# Substitutions in a minibinder against a Chitinophagales outer membrane protein

The target is a protein from Chitinophagales that contains an outer membrane beta-barrel domain. The site spans several of its strands and neighboring loops, and the starting binder is a 71-residue design with two helices. All structures and binding changes here are computational predictions, not observations.

Target sequence: MKTIGKRWLFLFLIIPCLSWGQKPLKVKYTKAGIFSLGMRIPFGFSRSYGILNVAQGLGIESRIQLGKHYNTEYYGDYLLSKQGDSAIRSNGHIGASFLLYPQDKLRRVQPFVFAGPDADFEKIHQQTNASNAASRWNFAAHAGLGMHLNISWRSDITLSTAYMLHFGNKIGIGNIAEQPVYLINGTGTDGHLLFTISMNFKIIDLWKKLRW

Starting binder: DEKAIEILEKFAEALKELIKALKISVKKMKKSKNGSSDDIKDLKVIIAFLDIMYKALKALLKEEKRFIKKQ

In silico complex, binder last:
Amino acid sequence: MKTIGKRWLFLFLIIPCLSWGQKPLKVKYTKAGIFSLGMRIPFGFSRSYGILNVAQGLGIESRIQLGKHYNTEYYGDYLLSKQGDSAIRSNGHIGASFLLYPQDKLRRVQPFVFAGPDADFEKIHQQTNASNAASRWNFAAHAGLGMHLNISWRSDITLSTAYMLHFGNKIGIGNIAEQPVYLINGTGTDGHLLFTISMNFKIIDLWKKLRW
Amino acid sequence: DEKAIEILEKFAEALKELIKALKISVKKMKKSKNGSSDDIKDLKVIIAFLDIMYKALKALLKEEKRFIKKQ
């Protein structure tokens, strides 16, 4: 996995950039009302119990363009990781973002900044005993940067990086009779770094009368 | 765990090498024929974004190493 993992990570990053080289189609649909749908692959990095936790997941998204410089994005992600050697950690993120496009011209590469609120659901359960589990629901907020790689007049691949902060209950590890027990243990602020790759498709103009 | 840090270190190095390769491509485009100004600008945005990703990842790894050292 070590050598193969490095090669796959490199290919994962370079493939979207290489598709850039074709004769570009100018992005035509940036006006208010453009509705889009997409799929997401989020990667999360956080510390839990002094251990770096790496999560990977899948998600869906939609966008409603507000104007030339403004978009909104609504998403749901489900991420999985291992918690130590014996537990599974699951996270659900449901959230929204406001996207700001600084460029005046519509280009193949369209950078943006974004921020917004989330709801974060987390569950940790023991692999061998699923009833040994704890879950919690927290408010969260995120901010980050991204870029759309526009591959056609209606489709893009998007890369983004964000930091997400969670507020509220924490899941901890208790020790009863020398066995781990997962339970709600305290409150506070927690955070993680997210890298997300997504593919998105412009479907329809919601403000325009639909005609055949 | 130590495996996760090793994977992230390798990812960071791959990202750094990609950034270098893209910078070389920009230099070639500037020399070869007054290549498209728009294409050069697009590549510079990609380079800037990847550099931010690289720096965020290095910061995460630096903090993780500090935490382990404190333990």

Each mutant is built from the running best and compared with it. Substitutions are always in the binder.

## Mutant 1

If the binder undergoes Glu6 to Arg and Leu60 to Ser, its complex is predicted to form less readily. Glu6 only grazes target Lys2, while Leu60 rests against target Phe45 and Leu52. The mutant cannot be placed reliably, but small, polar serine probably covers that hydrophobic patch poorly.

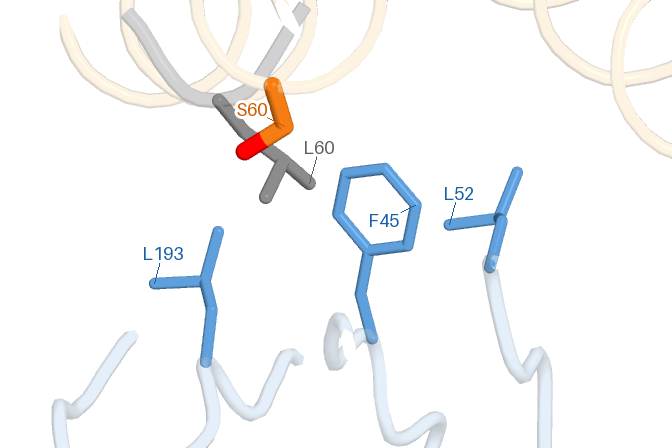
Leu60 to Ser near target Phe45, Leu52 and Leu193, with the old side chain gray, the new one orange and target residues blue. Here and below, any dashes link polar atoms that lie close in one sampled model; the text goes by what most predictions agree on, which may be fewer bonds.

## Mutant 2

Our model estimates that Ile7 to Leu with Phe67 to Trp leaves binding about the same. Position 7 goes from no stable contact to brushing target Lys6. Phe67 lies against target Arg47 and Gly50, and tryptophan keeps only Gly50. Contacts with target Trp20 and Thr161 also lapse elsewhere. The starting design stays.

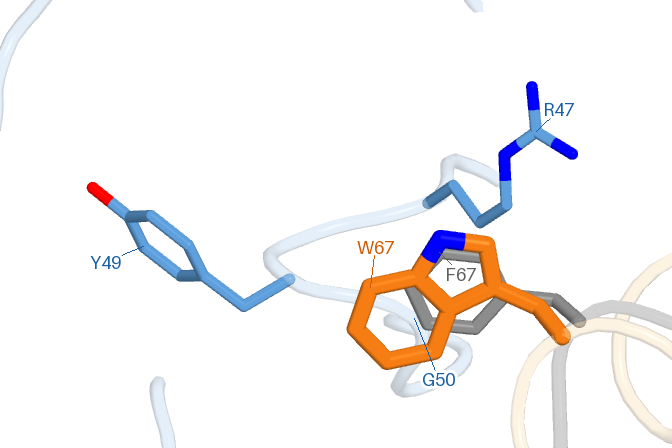
Phe67 to Trp beside target Arg47, Tyr49 and Gly50.

## Mutant 3

Predicted affinity following Leu43 to Tyr and Glu64 to Leu turns out lower. Leu43 touches target Trp20, and Glu64 forms a salt bridge with target Arg47 while leaning on Leu52. No dependable pose emerges. Leucine cannot pair with a charge, which may explain the decline, though the bulkier tyrosine could contribute.

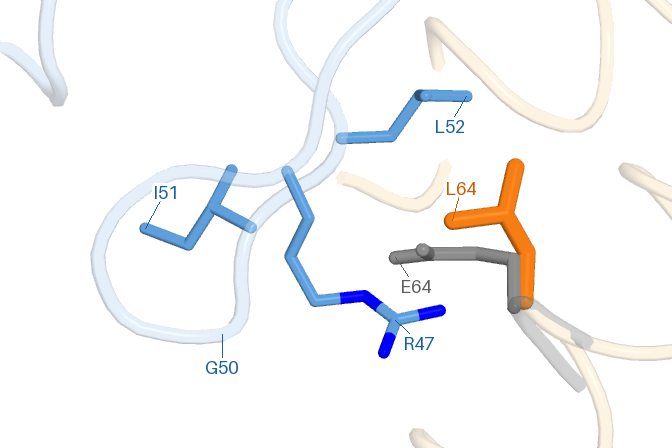
Glu64 to Leu, overlaid on the earlier pose, near target Arg47, Gly50, Ile51 and Leu52.

## Mutant 4

The computed effect of Ala14 to Tyr and Asp42 to Met on binding is negative. Ala14 sits against target Phe10, and Asp42 contacts target Trp20 and Val109 and pairs with Arg107. The mutant's placement is uncertain. Methionine gives up the negative charge, and tyrosine may crowd a space that accommodates alanine.

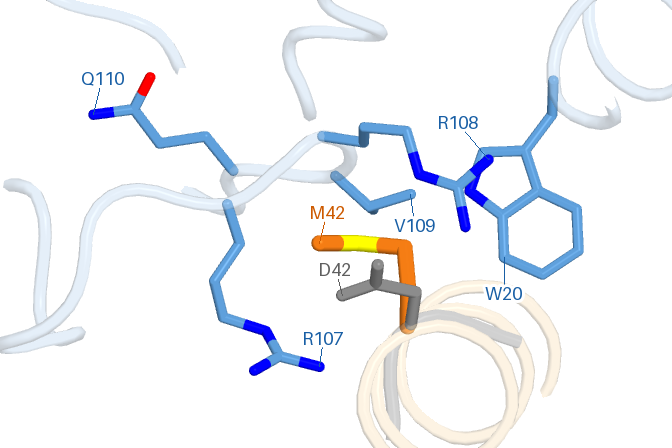
Asp42 to Met, overlaid on the earlier pose, near target Trp20, Arg107, Arg108 and Val109.

## Mutant 5

Relative to the running best, Phe49 to Met with Phe67 to Val seems in the model to disfavor complex formation. Phe49 spreads over target Leu145, Gly146, Met147, Leu159, Ser160 and Thr161. The new pose is unresolved, but flexible methionine probably covers this strand surface less well than a flat ring. Valine also offers less reach toward target Arg47 and Gly50.

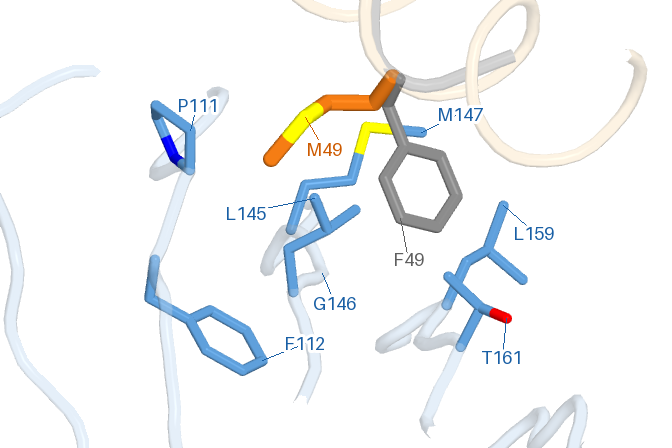
Phe49 to Met among target residues including Leu145, Gly146, Met147, Leu159 and Thr161.

## Mutant 6

The modeled complex suggests that Lys10 to Arg with Phe67 to Arg tightens binding. Position 10 loses a faint contact with target Lys6. Arg67 lies against target Arg47 despite their like charges, and no longer rests on Gly50. These contacts do not explain the gain. This mutant becomes the running best.

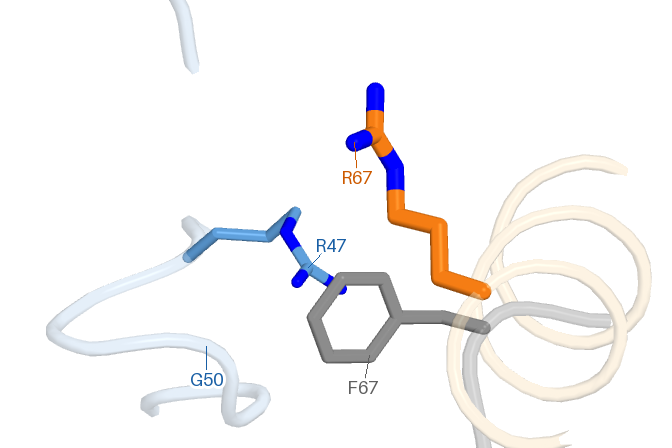
Phe67 to Arg beside target Arg47 and Gly50.

## Mutant 7

With Leu18 to Ile and Leu60 to Ala, the complex is expected to form far less readily. Leu18 meets target Leu13, and Leu60 covers target Phe45 and Leu52. The model finds no trustworthy arrangement. A second setback with a shortened residue 60 hints that its bulk matters, although neither mutant isolates it.

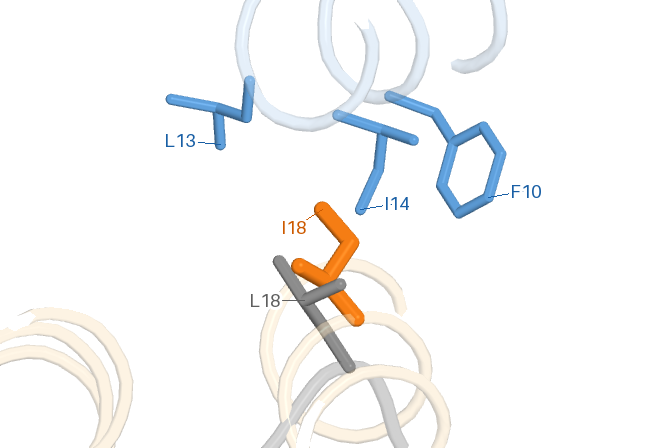
Leu18 to Ile near target Phe10, Leu13 and Ile14.

## Mutant 8

Our model estimates that Ala4 to Gln with Leu22 to Ala boosts binding. Ala4 only skims target Leu52 and Val54. The longer glutamine settles against both and hydrogen-bonds to the Val54 backbone, a plausible source of the gain. Position 22 has no lasting contact either way, and binder Leu57 now reaches target Phe45. Both substitutions carry forward.

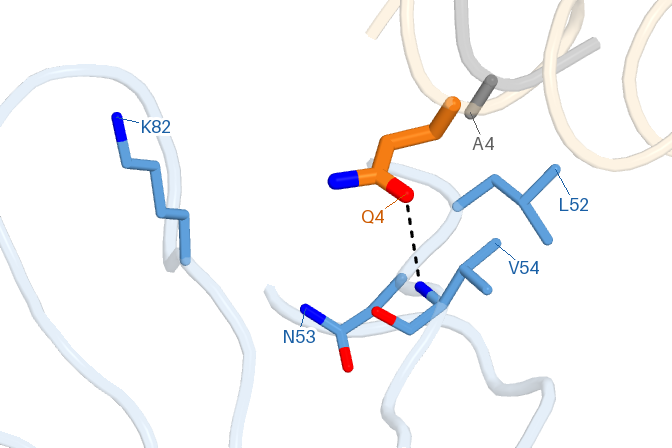
Ala4 to Gln near target Leu52, Asn53, Val54 and Lys82.

## Mutant 9

Predicted affinity following Asp42 to Tyr and Arg67 to Ile turns out much lower. No credible pose results. Tyrosine, like methionine earlier, cannot keep Asp42's salt bridge to target Arg107, suggesting that an acid suits this spot. The short, branched isoleucine may also fit poorly where Arg67 meets target Arg47.

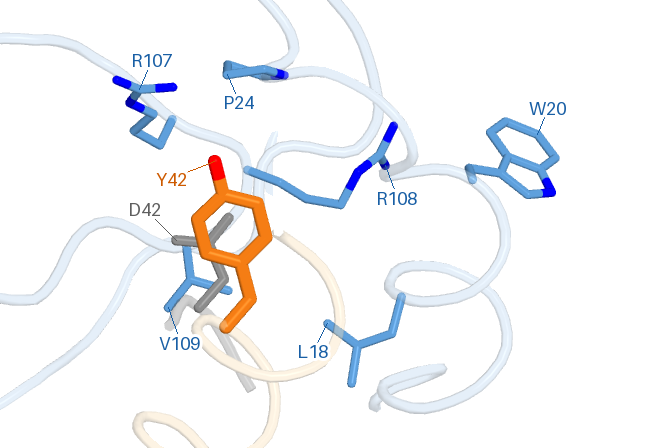
Asp42 to Tyr near target residues including Trp20, Arg107, Arg108 and Val109.

## Mutant 10

The computed effect of Ile46 to Phe and Ile52 to Leu is strongly negative. Binder Ile46 nestles among target Trp20, Val109, Met147 and Leu149, and binder Ile52 touches target Leu145. The mutant has no well-defined pose. Both replacements remain hydrophobic, so shape is the likelier problem, perhaps a ring too large for position 46.

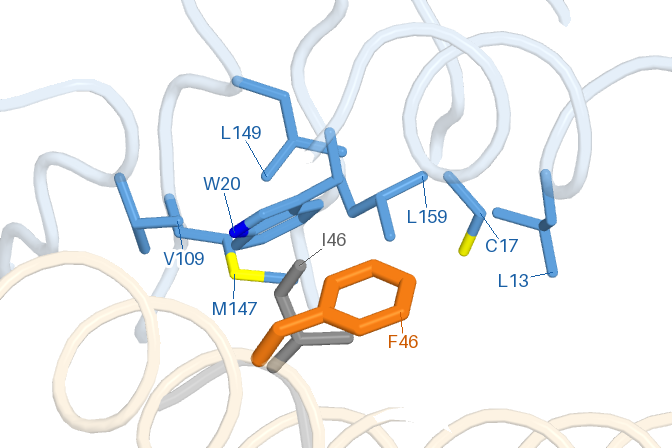
Ile46 to Phe among target residues including Trp20, Val109, Met147 and Leu149.

## Mutant 11

Ala14 to Pro with Arg67 to Phe seems, by prediction, to disfavor complex formation. Position 14 loses its light touch on target Leu9, and proline may distort the first helix. Phe67 regains target Gly50 alongside Arg47. Elsewhere, binder Gln4 loses target Val54, including the hydrogen bond, and binder Leu60 trades target Leu52 for Leu193.

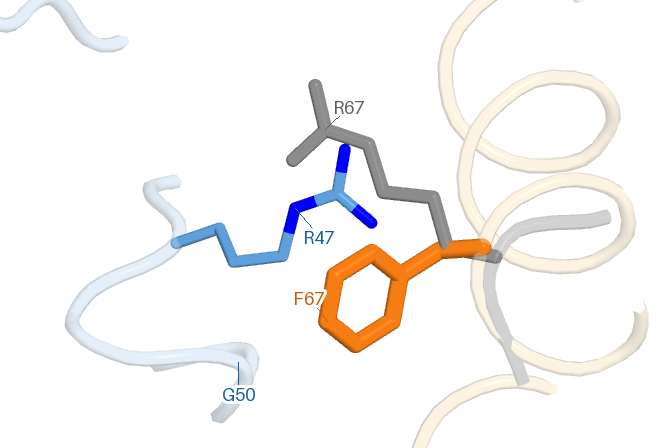
Arg67 to Phe beside target Arg47 and Gly50.

## Mutant 12

The modeled complex suggests that Leu15 to Ser with Leu50 to Ala greatly loosens binding. Leu15 grazes target Leu9 and Phe195, and Leu50 rests on target Leu13. Neither replacement holds a contact, and binder Met53 loses target Thr161. The leucines may also support packing between the binder's helices.

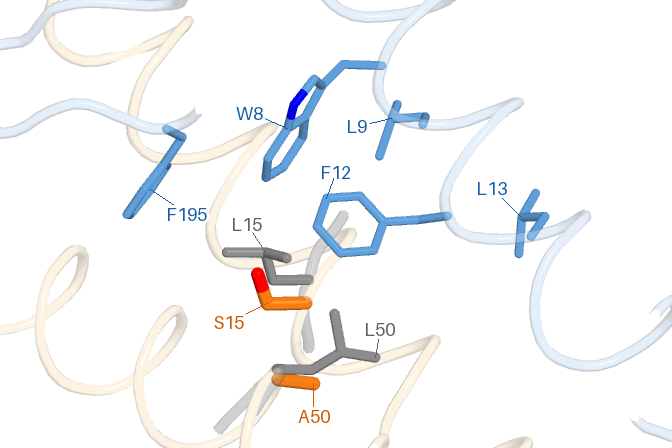
Leu15 to Ser and Leu50 to Ala near target Trp8, Leu9, Phe12, Leu13 and Phe195.

## Mutant 13

If the binder undergoes Ile5 to Leu and Leu8 to Val, the complex is predicted to form more readily. Position 5 still only brushes target Leu52. Val8 keeps target Phe45 and Leu52 but gives up Val54. Binder Leu60 gains target Arg47, and binder Arg67 hydrogen-bonds to the backbone of target Gly50, while binder Leu18 leaves target Leu13. The smaller valine may let the helices settle differently. This is the new running best.

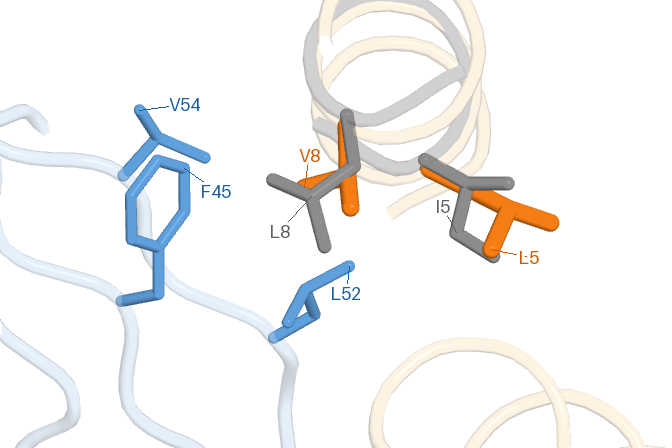
Leu8 to Val and Ile5 to Leu near target Phe45, Leu52 and Val54.

## Mutant 14

Our model estimates that Gly35 to Val with Leu57 to Tyr sharply diminishes binding. Position 35, in the binder's loop, makes no stable contact in either form. Leu57 lies on target Phe45 and Phe195, whereas tyrosine exchanges Phe195 for Leu193. Binder Phe11 loses target Phe43 and Phe45, perhaps displaced by the new ring. Binder Gln4 shifts from target Leu52 to Asn53.

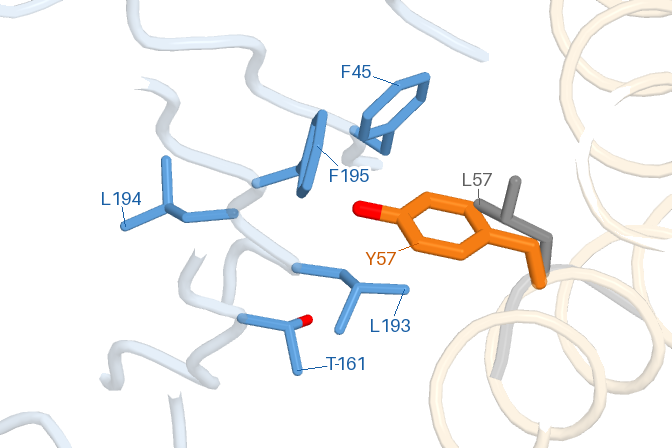
Leu57 to Tyr, with the old binder overlaid on the new pose, near target Phe45, Thr161, Leu193 and Phe195.

## Mutant 15

Predicted affinity following Asp38 to Asn and Ile46 to Val is essentially unchanged. Asn38 loses aspartate's salt bridges to target Lys105 and Arg107 but keeps the backbone hydrogen bond to Arg107 and adds another, which may compensate. Val46 retains target Val109 and Met147, trading Leu149 for Trp20. Neither substitution is kept.

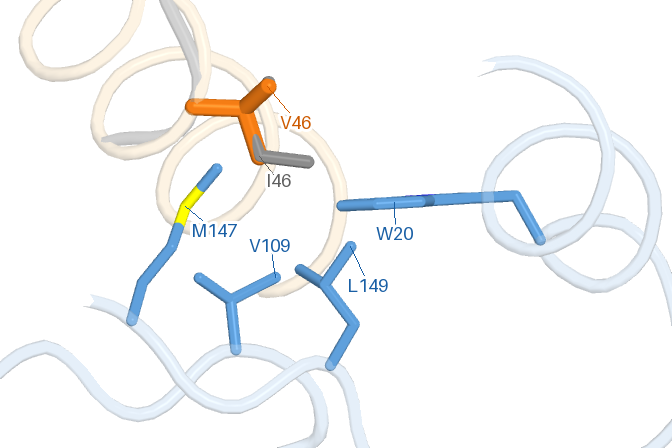
Ile46 to Val, with the old binder overlaid on the new pose, near target Trp20, Val109, Met147 and Leu149.

## Mutant 16

The computed effect of Ser25 to Gln and Leu57 to Tyr is markedly negative. Gln25 reaches target Trp20, where serine has no steady partner. Tyr57 again swaps target Phe195 for Leu193, and binder Phe11 again loses target Phe43 and Phe45. Binder Leu60 also leaves target Arg47. The recurrence with a different companion substitution points to tyrosine as the likely cause.

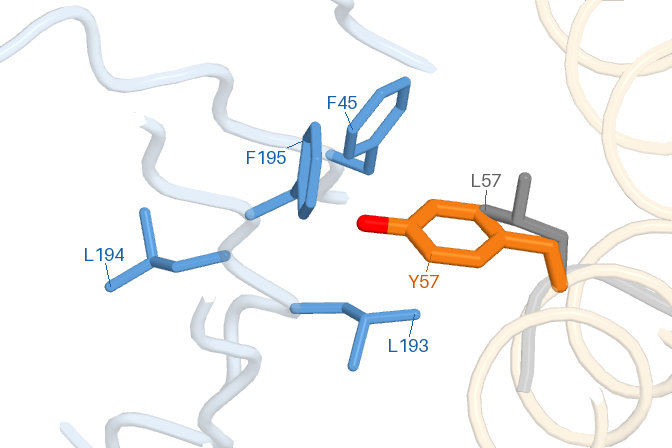
Leu57 to Tyr, with the old binder overlaid on the new pose, near target Phe45, Leu193, Leu194 and Phe195.

## Mutant 17

Relative to the running best, Ile7 to Thr with Met53 to Ile seems in the model to strongly disfavor complex formation. Position 7 loses a marginal contact with target Val54. Ile53 keeps target Thr161 and Phe195 but misses Leu159, perhaps lacking methionine's reach. Binder Phe11, Leu57 and Leu60 lose target Phe43, Phe195 and Arg47, respectively.

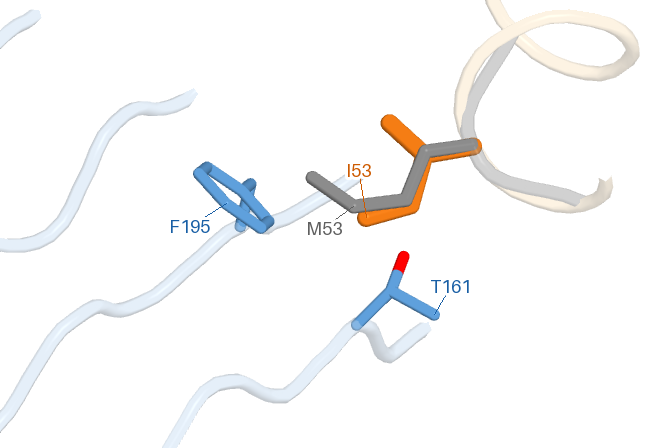
Met53 to Ile, with the old binder overlaid on the new pose, near target Thr161 and Phe195.

## The best design

Mutant 13 is the best overall, with a confidently modeled interface and predicted binding far better than the start. It carries Ala4 to Gln, Ile5 to Leu, Leu8 to Val, Lys10 to Arg, Leu22 to Ala and Phe67 to Arg.

Final binder: DEKQLEIVERFAEALKELIKAAKISVKKMKKSKNGSSDDIKDLKVIIAFLDIMYKALKALLKEEKRRIKKQ

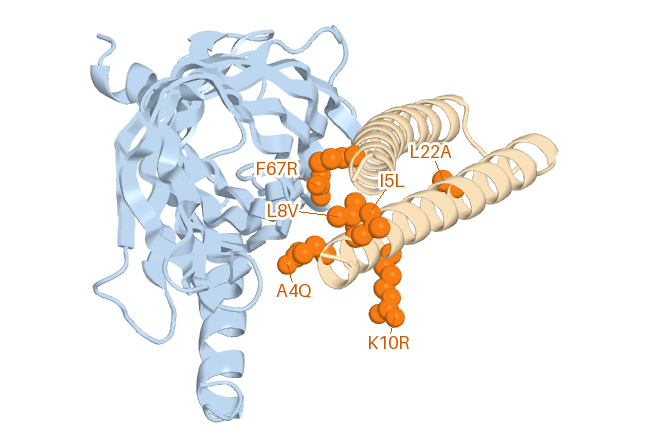
The final complex, with the target pale blue, the binder pale orange and side chains that differ from the start as orange spheres.

## What this target wants

Because substitutions come in pairs, each positional preference is an inference. The predictions favor a hydrophobic binder face across the target's strands. Binder Phe49 lays a ring over target Leu145, Gly146 and Met147, flanked by aliphatic residues at 45, 46 and 52 and the long Met53. Binder Val8, Phe11, Leu57 and Leu60 gather around target Phe45.

At the edges, the predictions favor polar partners: binder Asp42 for target Arg107, Glu64 for target Arg47, and Gln4 and Arg67 for the backbones of target Val54 and Gly50. Position 38 appears to accept aspartate or asparagine.

They disfavor aromatic rings at binder positions 46 and 57, tyrosine or proline at 14, shrinking the leucines at 15, 50 and 60, shorter branched side chains at 53 and 67, and removing the acids at 42 and 64.